Researcher: The site on this target is a chemical mix. Several helices offer a greasy surface built from W81, F84, V88, A92, M94 and L95, but polar groups such as Q106, H110 and N113 line one side. A binder has to bury oil against oil without leaving those polar groups poorly matched. The target is a DUF2383 domain-containing protein from Verrucomicrobiota: MSSTLTKEMKDMKDCIDACNSLLRGELSAIETYSMAIHTYVGEPEALALEKIRSEHIESANLLRQNVKAMGGEPDHNSGAWGTFAKTVQSTANMLGERTAINVLLQGEEHGRNSYNAALENDDVMPECKELISSILLPRILRHIAVLETLGVPAN
The starting minibinder, our first reference, is: VEEYFEALVKAAIEAARLLARERGGDDDDDDDDEELTPEDLEIFLNMLIRAAEVLFEEGPEAAAEFLRRNAPRIKNRKLRAVIEELIEELRSQ

Co-folded model of the target and the binder:
């Protein structure tokens, strides 16, 4: 029979890995929003994008704190997904603000899918699921709604 | 998984290079009716994002099949070639 300590260490490691994956997604969002804000400085939409980016910064901080609380080391960079996302965002920004916002929206939809998957992942601890369901996922859903509004032309 | 993301980055970089050529005004007269439109690039970029999600969740063969299924949506021959190369890279061990 495996020791209780060994089982708890394995469960904690799997949860840390899942939360670091979510953290890398939040870091990627900060990076892609920063690129769009810089490109479209002075546009009316930039203020809304800045507000959303600050919520991603806060979400990354919450995930960082959660990883530390589990005894893990928070990731410092957005990894392979982030490299890909920045490359796509850079290209989209060259096509215009509408395309840039659409790519940001798809990035948020990826984040939504990742949080939903984490909620169904048995390796993710209840405390982490509470953080996701009470704060992180609702933020993503609000970001999606705002971006969809920004992409709709006024009649 | 991570090395396959390099293939997706390469495809995105190639799309950016094609866009830069178009904006530079340096055209090849043989391809005057095969211009790269903003609409083609939007479809292509959206397709790459969807492929990256499939890669992340289901693996490289699933991502390659997704791209193969959706490639006909890309009319531009140069972008189609980028997709074909990406498919081959995703299927390589």
């Amino acid at each position: 029979m495996s020791s209780t300590l060994t089982k708890e260490m394995k469960d904690m490691k799997d949860c840390i890995d899942a939360c670091n994956s979510l953290l890398r997604g939040e870091l990627s969002a900060i990076e892609t929003y920063s690129m769009a804000i810089h490109t479209y400085v002075g546009e009316p939409e930039a203020l809304a994008l800045e507000k959303i980016r600050s919520e991603h910064i806060e979400s990354a901080n919450l995930l960082r704190q959660n990883v530390k609380a589990m005894g893990g080391e928070p990731d410092h960079n957005s990894g392979a997904w982030g490299t890909f996302a920045k490359t796509v965002q850079s290209t989209a920004n060259m096509l215009g603000e509408r395309t840039a916002i659409n790519v940001l929206l798809q990035g948020e939809e990826h984040g939504r899918n990742s949080y939903n998957a984490a909620l169904e992942n048995d390796d993710v601890m209840p405390e982490c699921k509470e953080l996701i369901s009470s704060i992180l996922l609702p933020r993503i859903l609000r970001h999606i709604a705002v971006l969809e509004t920004l992409g709709v032309p006024a009649n | 998984v991570e090395e396959y993301f390099e293939a997706l980055v390469k495809a995105a970089i190639e799309a950016a290079r094609l866009l830069a050529r178009e904006r530079g005004g340096d055209d090849d007269d043989d391809d005057d009716d095969e211009e790269l439109t903003p609409e083609d690039l939007e479809i292509f970029l959206n397709m790459l994002i969807r492929a990256a999600e499939v890669l992340f969740e289901e693996g490289p063969e699933a991502a390659a099949e997704f791209l193969r299924r959706n490639a006909p949506r890309i009319k531009n021959r140069k972008l189609r070639a980028v997709i074909e190369e990406l498919i081959e890279e995703l299927r390589s061990q």
How does it meet the site?

Modeller: With two helices. On helix 1, F5, L8, V9, A12, A16 and L19 run along the greasy surface, and R23 hydrogen-bonds to the backbone of target M94. On helix 2, L41, L45, L48, I49 and A52 add more nonpolar contact, while N46 and E53 face polar target residues. Structures and binding effects alike are computed, not measured: plausible, but only predictions.

Researcher: The first candidate carries E2A, L8Y and F56L. What happens?

Modeller: Together they are predicted to diminish binding greatly, so the reference stays. In the reference, binder E2 touches target A80, L8 packs against F84, and F56 makes only slight contact with S21 and H110. The candidate has no trustworthy modelled placement, so its new contacts can't be read. Tyrosine is bulkier and more polar than leucine, which may suit the F84 contact poorly, but the three swaps can't be separated.

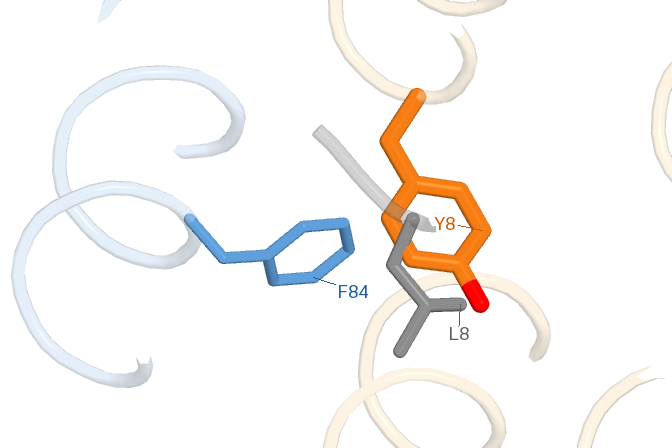
Close-up of L8Y near target F84, with the old side chain in gray, the new one in orange and the target's residues in blue. Here and below, any dashes link polar atoms that lie close in one sampled model; some don't hold up in repeat predictions, and the text doesn't count them.

Researcher: Next, from the same reference: L19A, N46D and E53A.

Modeller: This set is predicted to be strongly deleterious, and the reference is unchanged. Binder L19 fills space against M94 and L95, N46 hydrogen-bonds to Q106, and E53 hydrogen-bonds to H110 and N113. Again the model settles on no reliable pose. Alanine is smaller than leucine and can't replace glutamate's side-chain hydrogen bonds, so lost packing and polar contact probably both matter, in unknown shares.

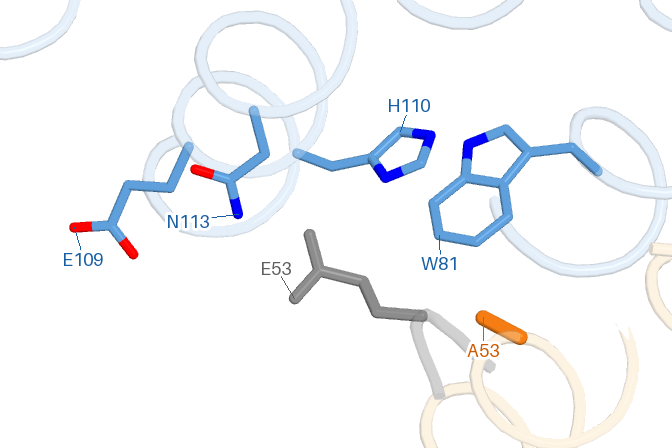
Close-up of E53A, the variant laid onto the earlier design's pose, near target W81, E109, H110 and N113.

Researcher: Now P38A, E42Q, L45F and E53K, all on helix 2.

Modeller: The candidate is predicted to diminish binding, so the reference holds. F45 still packs on target V88 and T91 but loses A92. Q42 loses the contact E42 has with T99, A38 loses a slight touch on L95, and K53 makes no lasting contact where E53 bonds to H110 and N113. The whole pose also changes. Phenylalanine's larger ring may fit less well where leucine sits, though any of the four could be responsible.

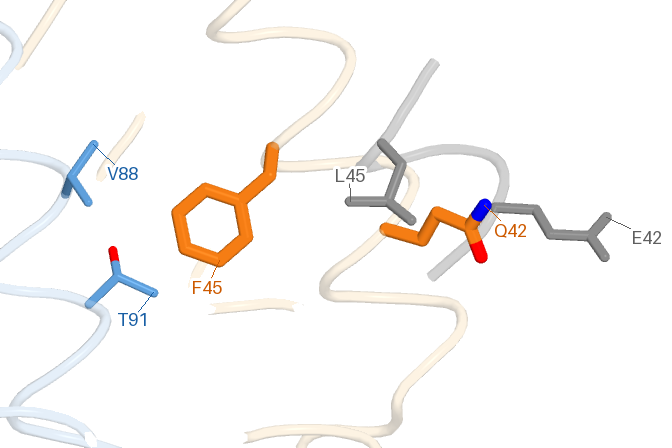
Close-up of L45F and E42Q near target V88 and T91, with the old binder laid onto the new pose.

Researcher: What about F5T, A16Q, L19E and A52G?

Modeller: Binding is predicted to weaken, and the reference stays. F5 packs on target A80, W81 and F84; T5 keeps only a faint touch on T83. E19 loses the M94 and L95 contacts, Q16 trades T91 for M94, and G52 only grazes W81 and F84. The pose differs too. The likely cost is lost nonpolar surface, with a charge placed at 19 where the target is greasy, but the set doesn't say which swap costs most.

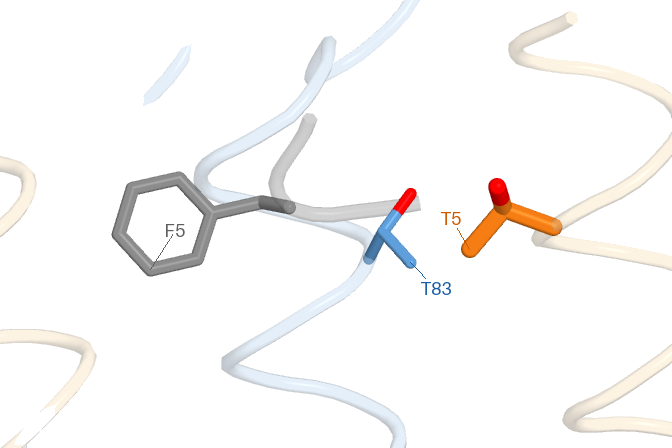
Close-up of F5T near target T83, with the old binder laid onto the new pose.

Researcher: Here is a single swap on helix 2: N46D.

Modeller: Alone, it is predicted to be deleterious, so N46 remains in the reference. D46 still packs on target Q106 but no longer hydrogen-bonds to it. The pose shifts, and I49 loses its contact with V103. The two side chains are close in size, so the added negative charge is the probable problem: this spot seems to prefer a neutral amide.

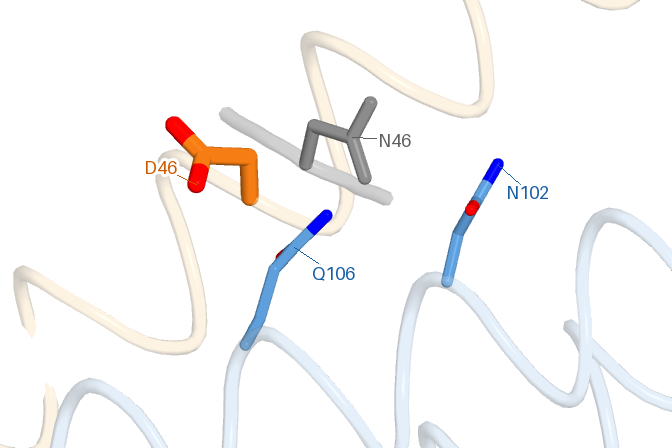
Close-up of N46D near target N102 and Q106.

Researcher: Then E2V, F5M, E42S and A52W.

Modeller: The combination is predicted to diminish binding, and the reference carries on. W52 does gain contact, reaching target A80 as well as W81 and F84, and S42 hydrogen-bonds to N102 in place of E42's packing on T99. But M5 is left with a slight touch on A80, and V2 loses A80 altogether. Perhaps the bulky tryptophan crowds out its neighbors; the contacts alone can't settle it.

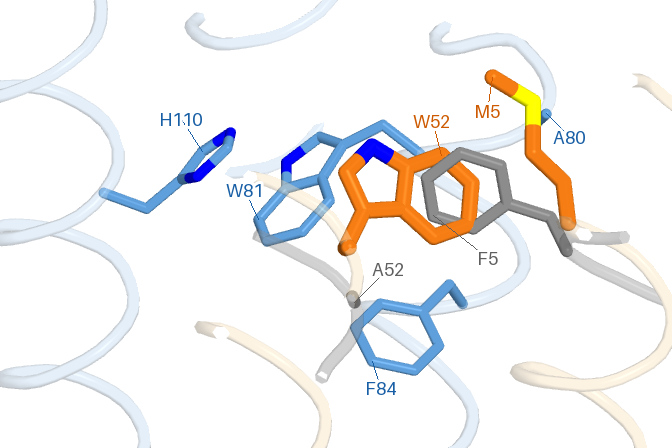
Close-up of A52W and F5M near target A80, W81, F84 and H110.

Researcher: And L8W, L45S, I49S and A52K?

Modeller: That one is predicted to be severely deleterious; the reference stands. L45 packs on target V88, T91 and A92, and I49 on F84, V88, V103 and Q106. L8 and A52 both meet F84, and A52 also meets W81. No dependable pose is modelled for the candidate. Putting two small polar serines and a charged lysine into a largely nonpolar contact probably strips away much of its packing, though the blame can't be divided.

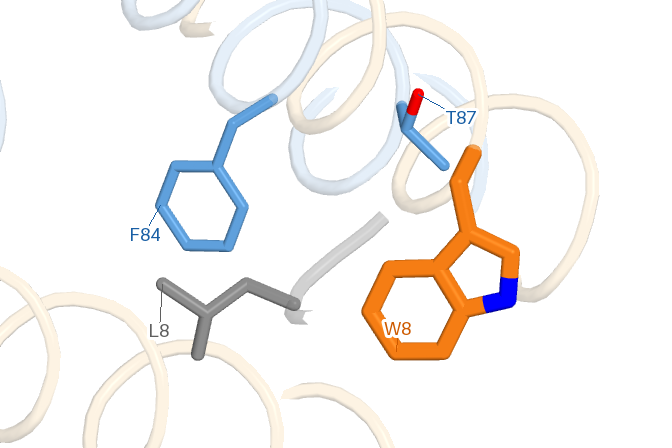
Close-up of L8W, the variant laid onto the earlier design's pose, near target F84 and T87.

Researcher: The next candidate combines A12L, L19V, E42Y and F56L.

Modeller: It is predicted to bind less well, leaving the reference in place. L12 packs on target V88, T91 and A92 where A12 touches T87, and L56 picks up W81. Against that, V19 barely reaches L95 and loses M94, Y42 loses T99, and the pose is different. Leucine's extra bulk at 12 may push the helices into another arrangement, but that is only one possible reading.

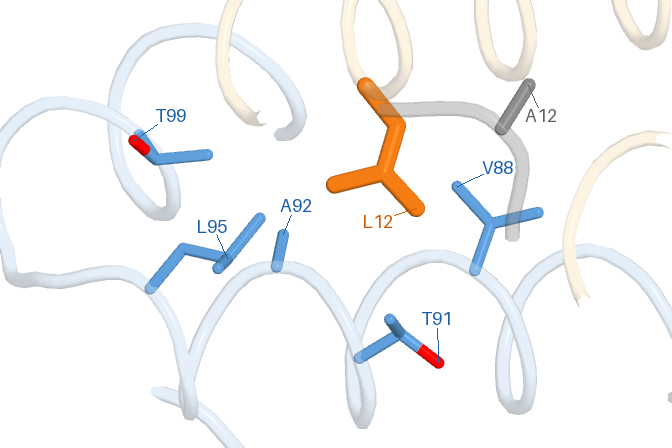
Close-up of A12L near target V88, T91, A92, L95 and T99, with the old binder laid onto the new pose.

Researcher: Another single swap: E53S.

Modeller: It is predicted to boost binding, so S53 joins the reference. E53 hydrogen-bonds to target H110 and N113; S53 keeps the bond and the packing with H110 but gives up N113. Fewer contacts don't explain a gain. Perhaps a small, uncharged side chain that can still hydrogen-bond simply suits this position better.

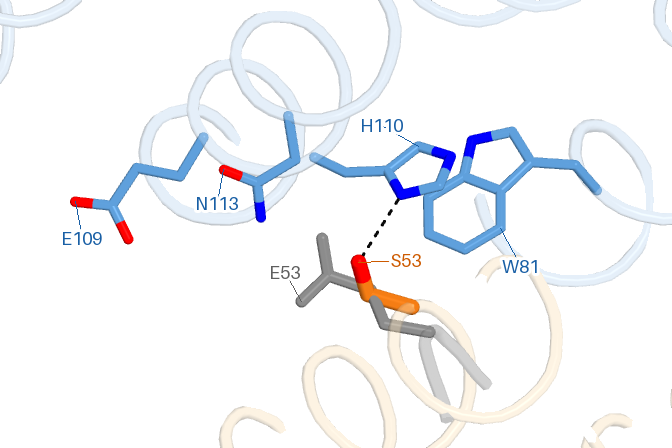
Close-up of E53S near target W81, E109, H110 and N113.

Researcher: From that new reference: A16L, I49V and F56Y.

Modeller: The trio is predicted to be deleterious, and the reference with S53 stays. L16 adds target M94 to the T91 contact, and Y56 adds a hydrogen bond to S21 while still packing on H110. V49, however, keeps F84 and Q106 but loses V88 and V103. Valine's shorter side chain plausibly accounts for that lost packing, yet the other two swaps may also contribute to the result.

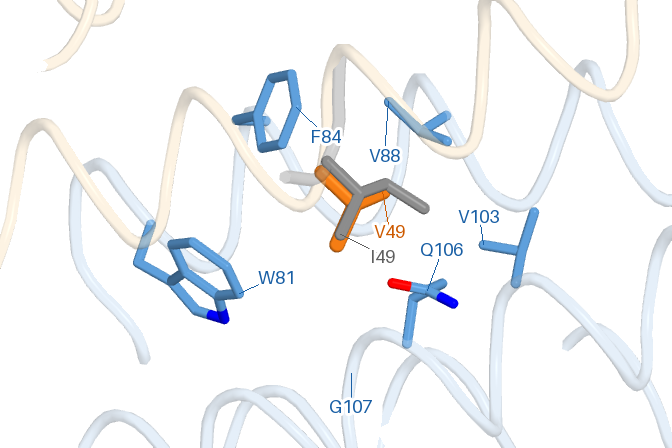
Close-up of I49V near target W81, F84, V88, V103, Q106 and G107.

Researcher: Now P38D, I49L and E57H.

Modeller: Together they are predicted to be beneficial, and all three enter the reference. L49 keeps every target contact of I49 and adds W81. D38 packs on L95, which P38 only grazes. H57 packs on H110, N113 and S114 and hydrogen-bonds to S114, where E57 makes slight contact at most. The broader contact at 49 and 57 is a reasonable explanation, but no single swap has earned the credit.

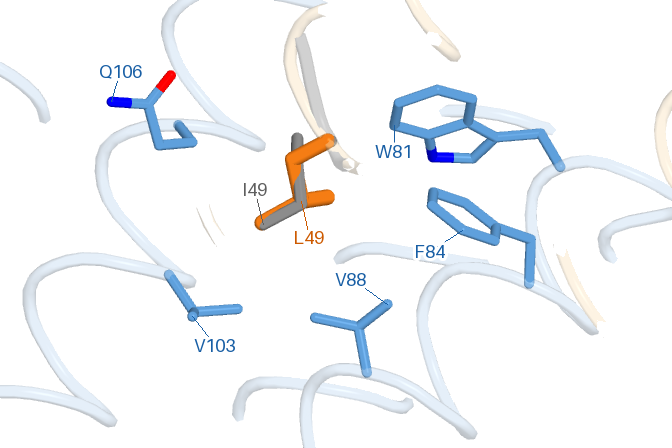
Close-up of I49L near target W81, F84, V88, V103 and Q106.

Researcher: What does L45Q do by itself?

Modeller: It is predicted to diminish binding drastically, so L45 stays in the reference. L45 packs on target V88, T91 and A92, in the middle of the greasy surface. With Q45 the model finds no pose worth trusting. Glutamine is similar in length but polar, so burying it here probably carries a cost that its contacts don't repay.

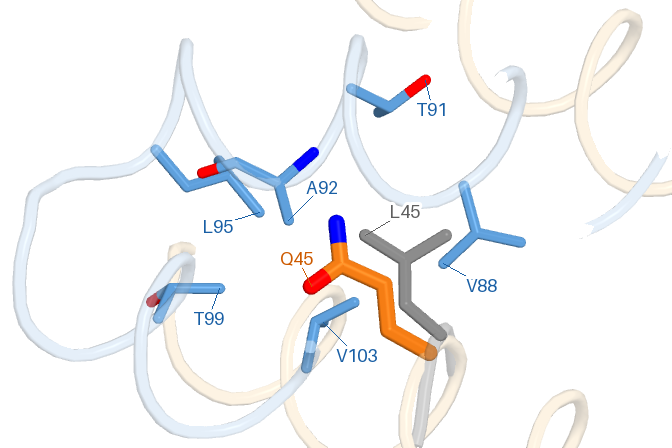
Close-up of L45Q, the variant laid onto the earlier design's pose, near target V88, T91, A92, L95, T99 and V103.

Researcher: Next come F5V, R23S, D38P and H57E, the last two restoring the starting residues.

Modeller: This set is predicted to be highly deleterious, and the reference is kept. V5 holds target A80 but loses W81 and F84. S23 loses the hydrogen bond to the M94 backbone, P38 only brushes L95, and E57 swaps its H110 and S114 contacts for a hydrogen bond to N113. F56 gains W81, evidently too little to compensate. Valine and serine are both smaller than what they replace, which fits the lost reach, but the four effects remain entangled.

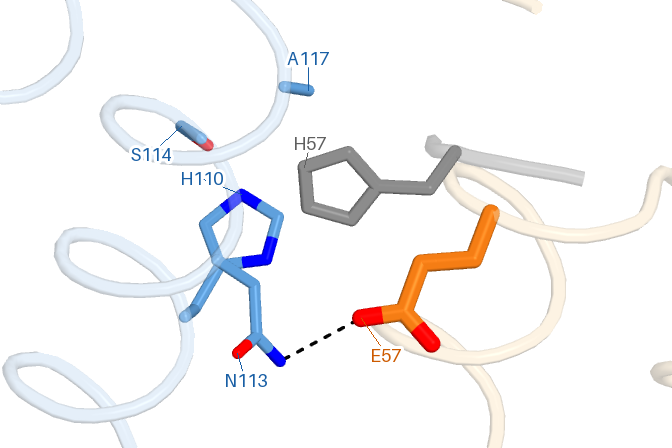
Close-up of H57E near target H110, N113, S114 and A117.

Researcher: And E6A, D26E, L41V and A52G?

Modeller: They are predicted to boost binding, so all four are carried forward. Binder positions 6 and 26 have no steady target contact before or after. V41 still packs on L95, and G52 only skims W81 and F84, but S53 now packs on W81. Glycine's lack of a side chain may give S53 that room. Otherwise the contacts explain little, and the gain can't be assigned to one swap.

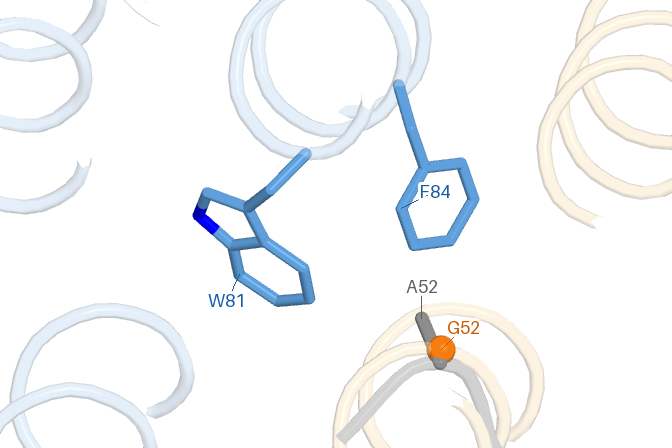
Close-up of A52G near target W81 and F84.

Researcher: Against that reference, F56Q alone?

Modeller: The swap is predicted to be sharply deleterious; F56 stays. F56 packs on target W81 and H110, while Q56 hardly touches W81 and loses H110, and the pose changes. Losing a large aromatic side chain next to two aromatic target residues is the likely reason.

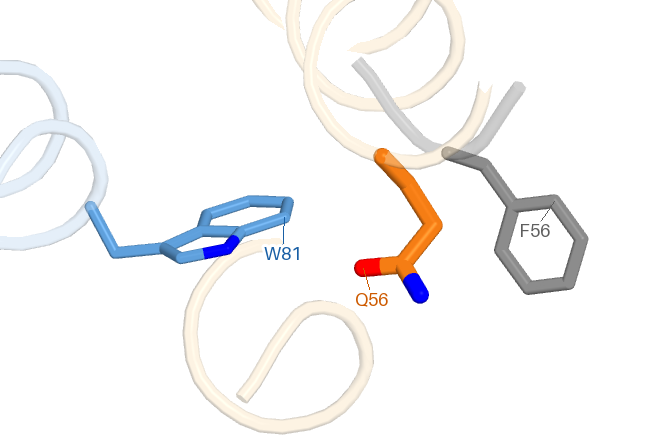
Close-up of F56Q near target W81, with the old binder laid onto the new pose.

Researcher: So which design is the best overall?

Modeller: The reference that includes E6A, D26E, L41V and A52G, on top of E53S, P38D, I49L and E57H. It is predicted to bind far better than the start: VEEYFAALVKAAIEAARLLARERGGEDDDDDDDEELTDEDVEIFLNMLLRAGSVLFHEGPEAAAEFLRRNAPRIKNRKLRAVIEELIEELRSQ

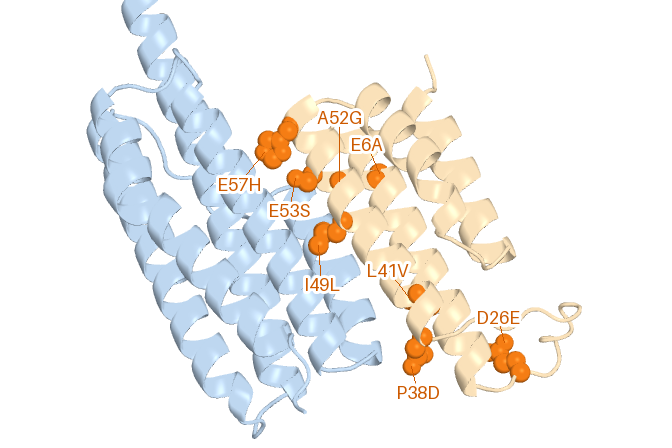
The whole final complex, target in pale blue and binder in pale orange, with side chains that differ from the start shown as orange spheres.

Researcher: What does this target want from a binder?

Modeller: The predictions favor a nonpolar core with selected polar contacts beside it. The clearest case is L45 against V88, T91 and A92: glutamine fails there alone, and the sets with serine or phenylalanine also lose. F56 should stay aromatic and nonpolar, since glutamine fails alone and the sets with leucine or tyrosine fare worse. N46 should keep its neutral amide by Q106, because aspartate alone is disfavored.

At 53, serine is favored over glutamate by a direct comparison; alanine and lysine appear only in losing sets. Leucine at 49 and histidine at 57 come from a winning set, so their support is good but shared, as is that for aspartate at 38.

On helix 1, the predictions favor keeping F5, L8 and L19 as large nonpolar side chains and R23 as the partner for the M94 backbone. Every set that changes them loses, though none isolates them. Position 52 is less certain: glycine appears in both a losing and a winning set, while tryptophan and lysine appear only in losing ones.

What to avoid, then, is polar or charged replacement in the greasy center, trimming the large side chains that fill it, and assuming that more contacts always mean stronger predicted binding.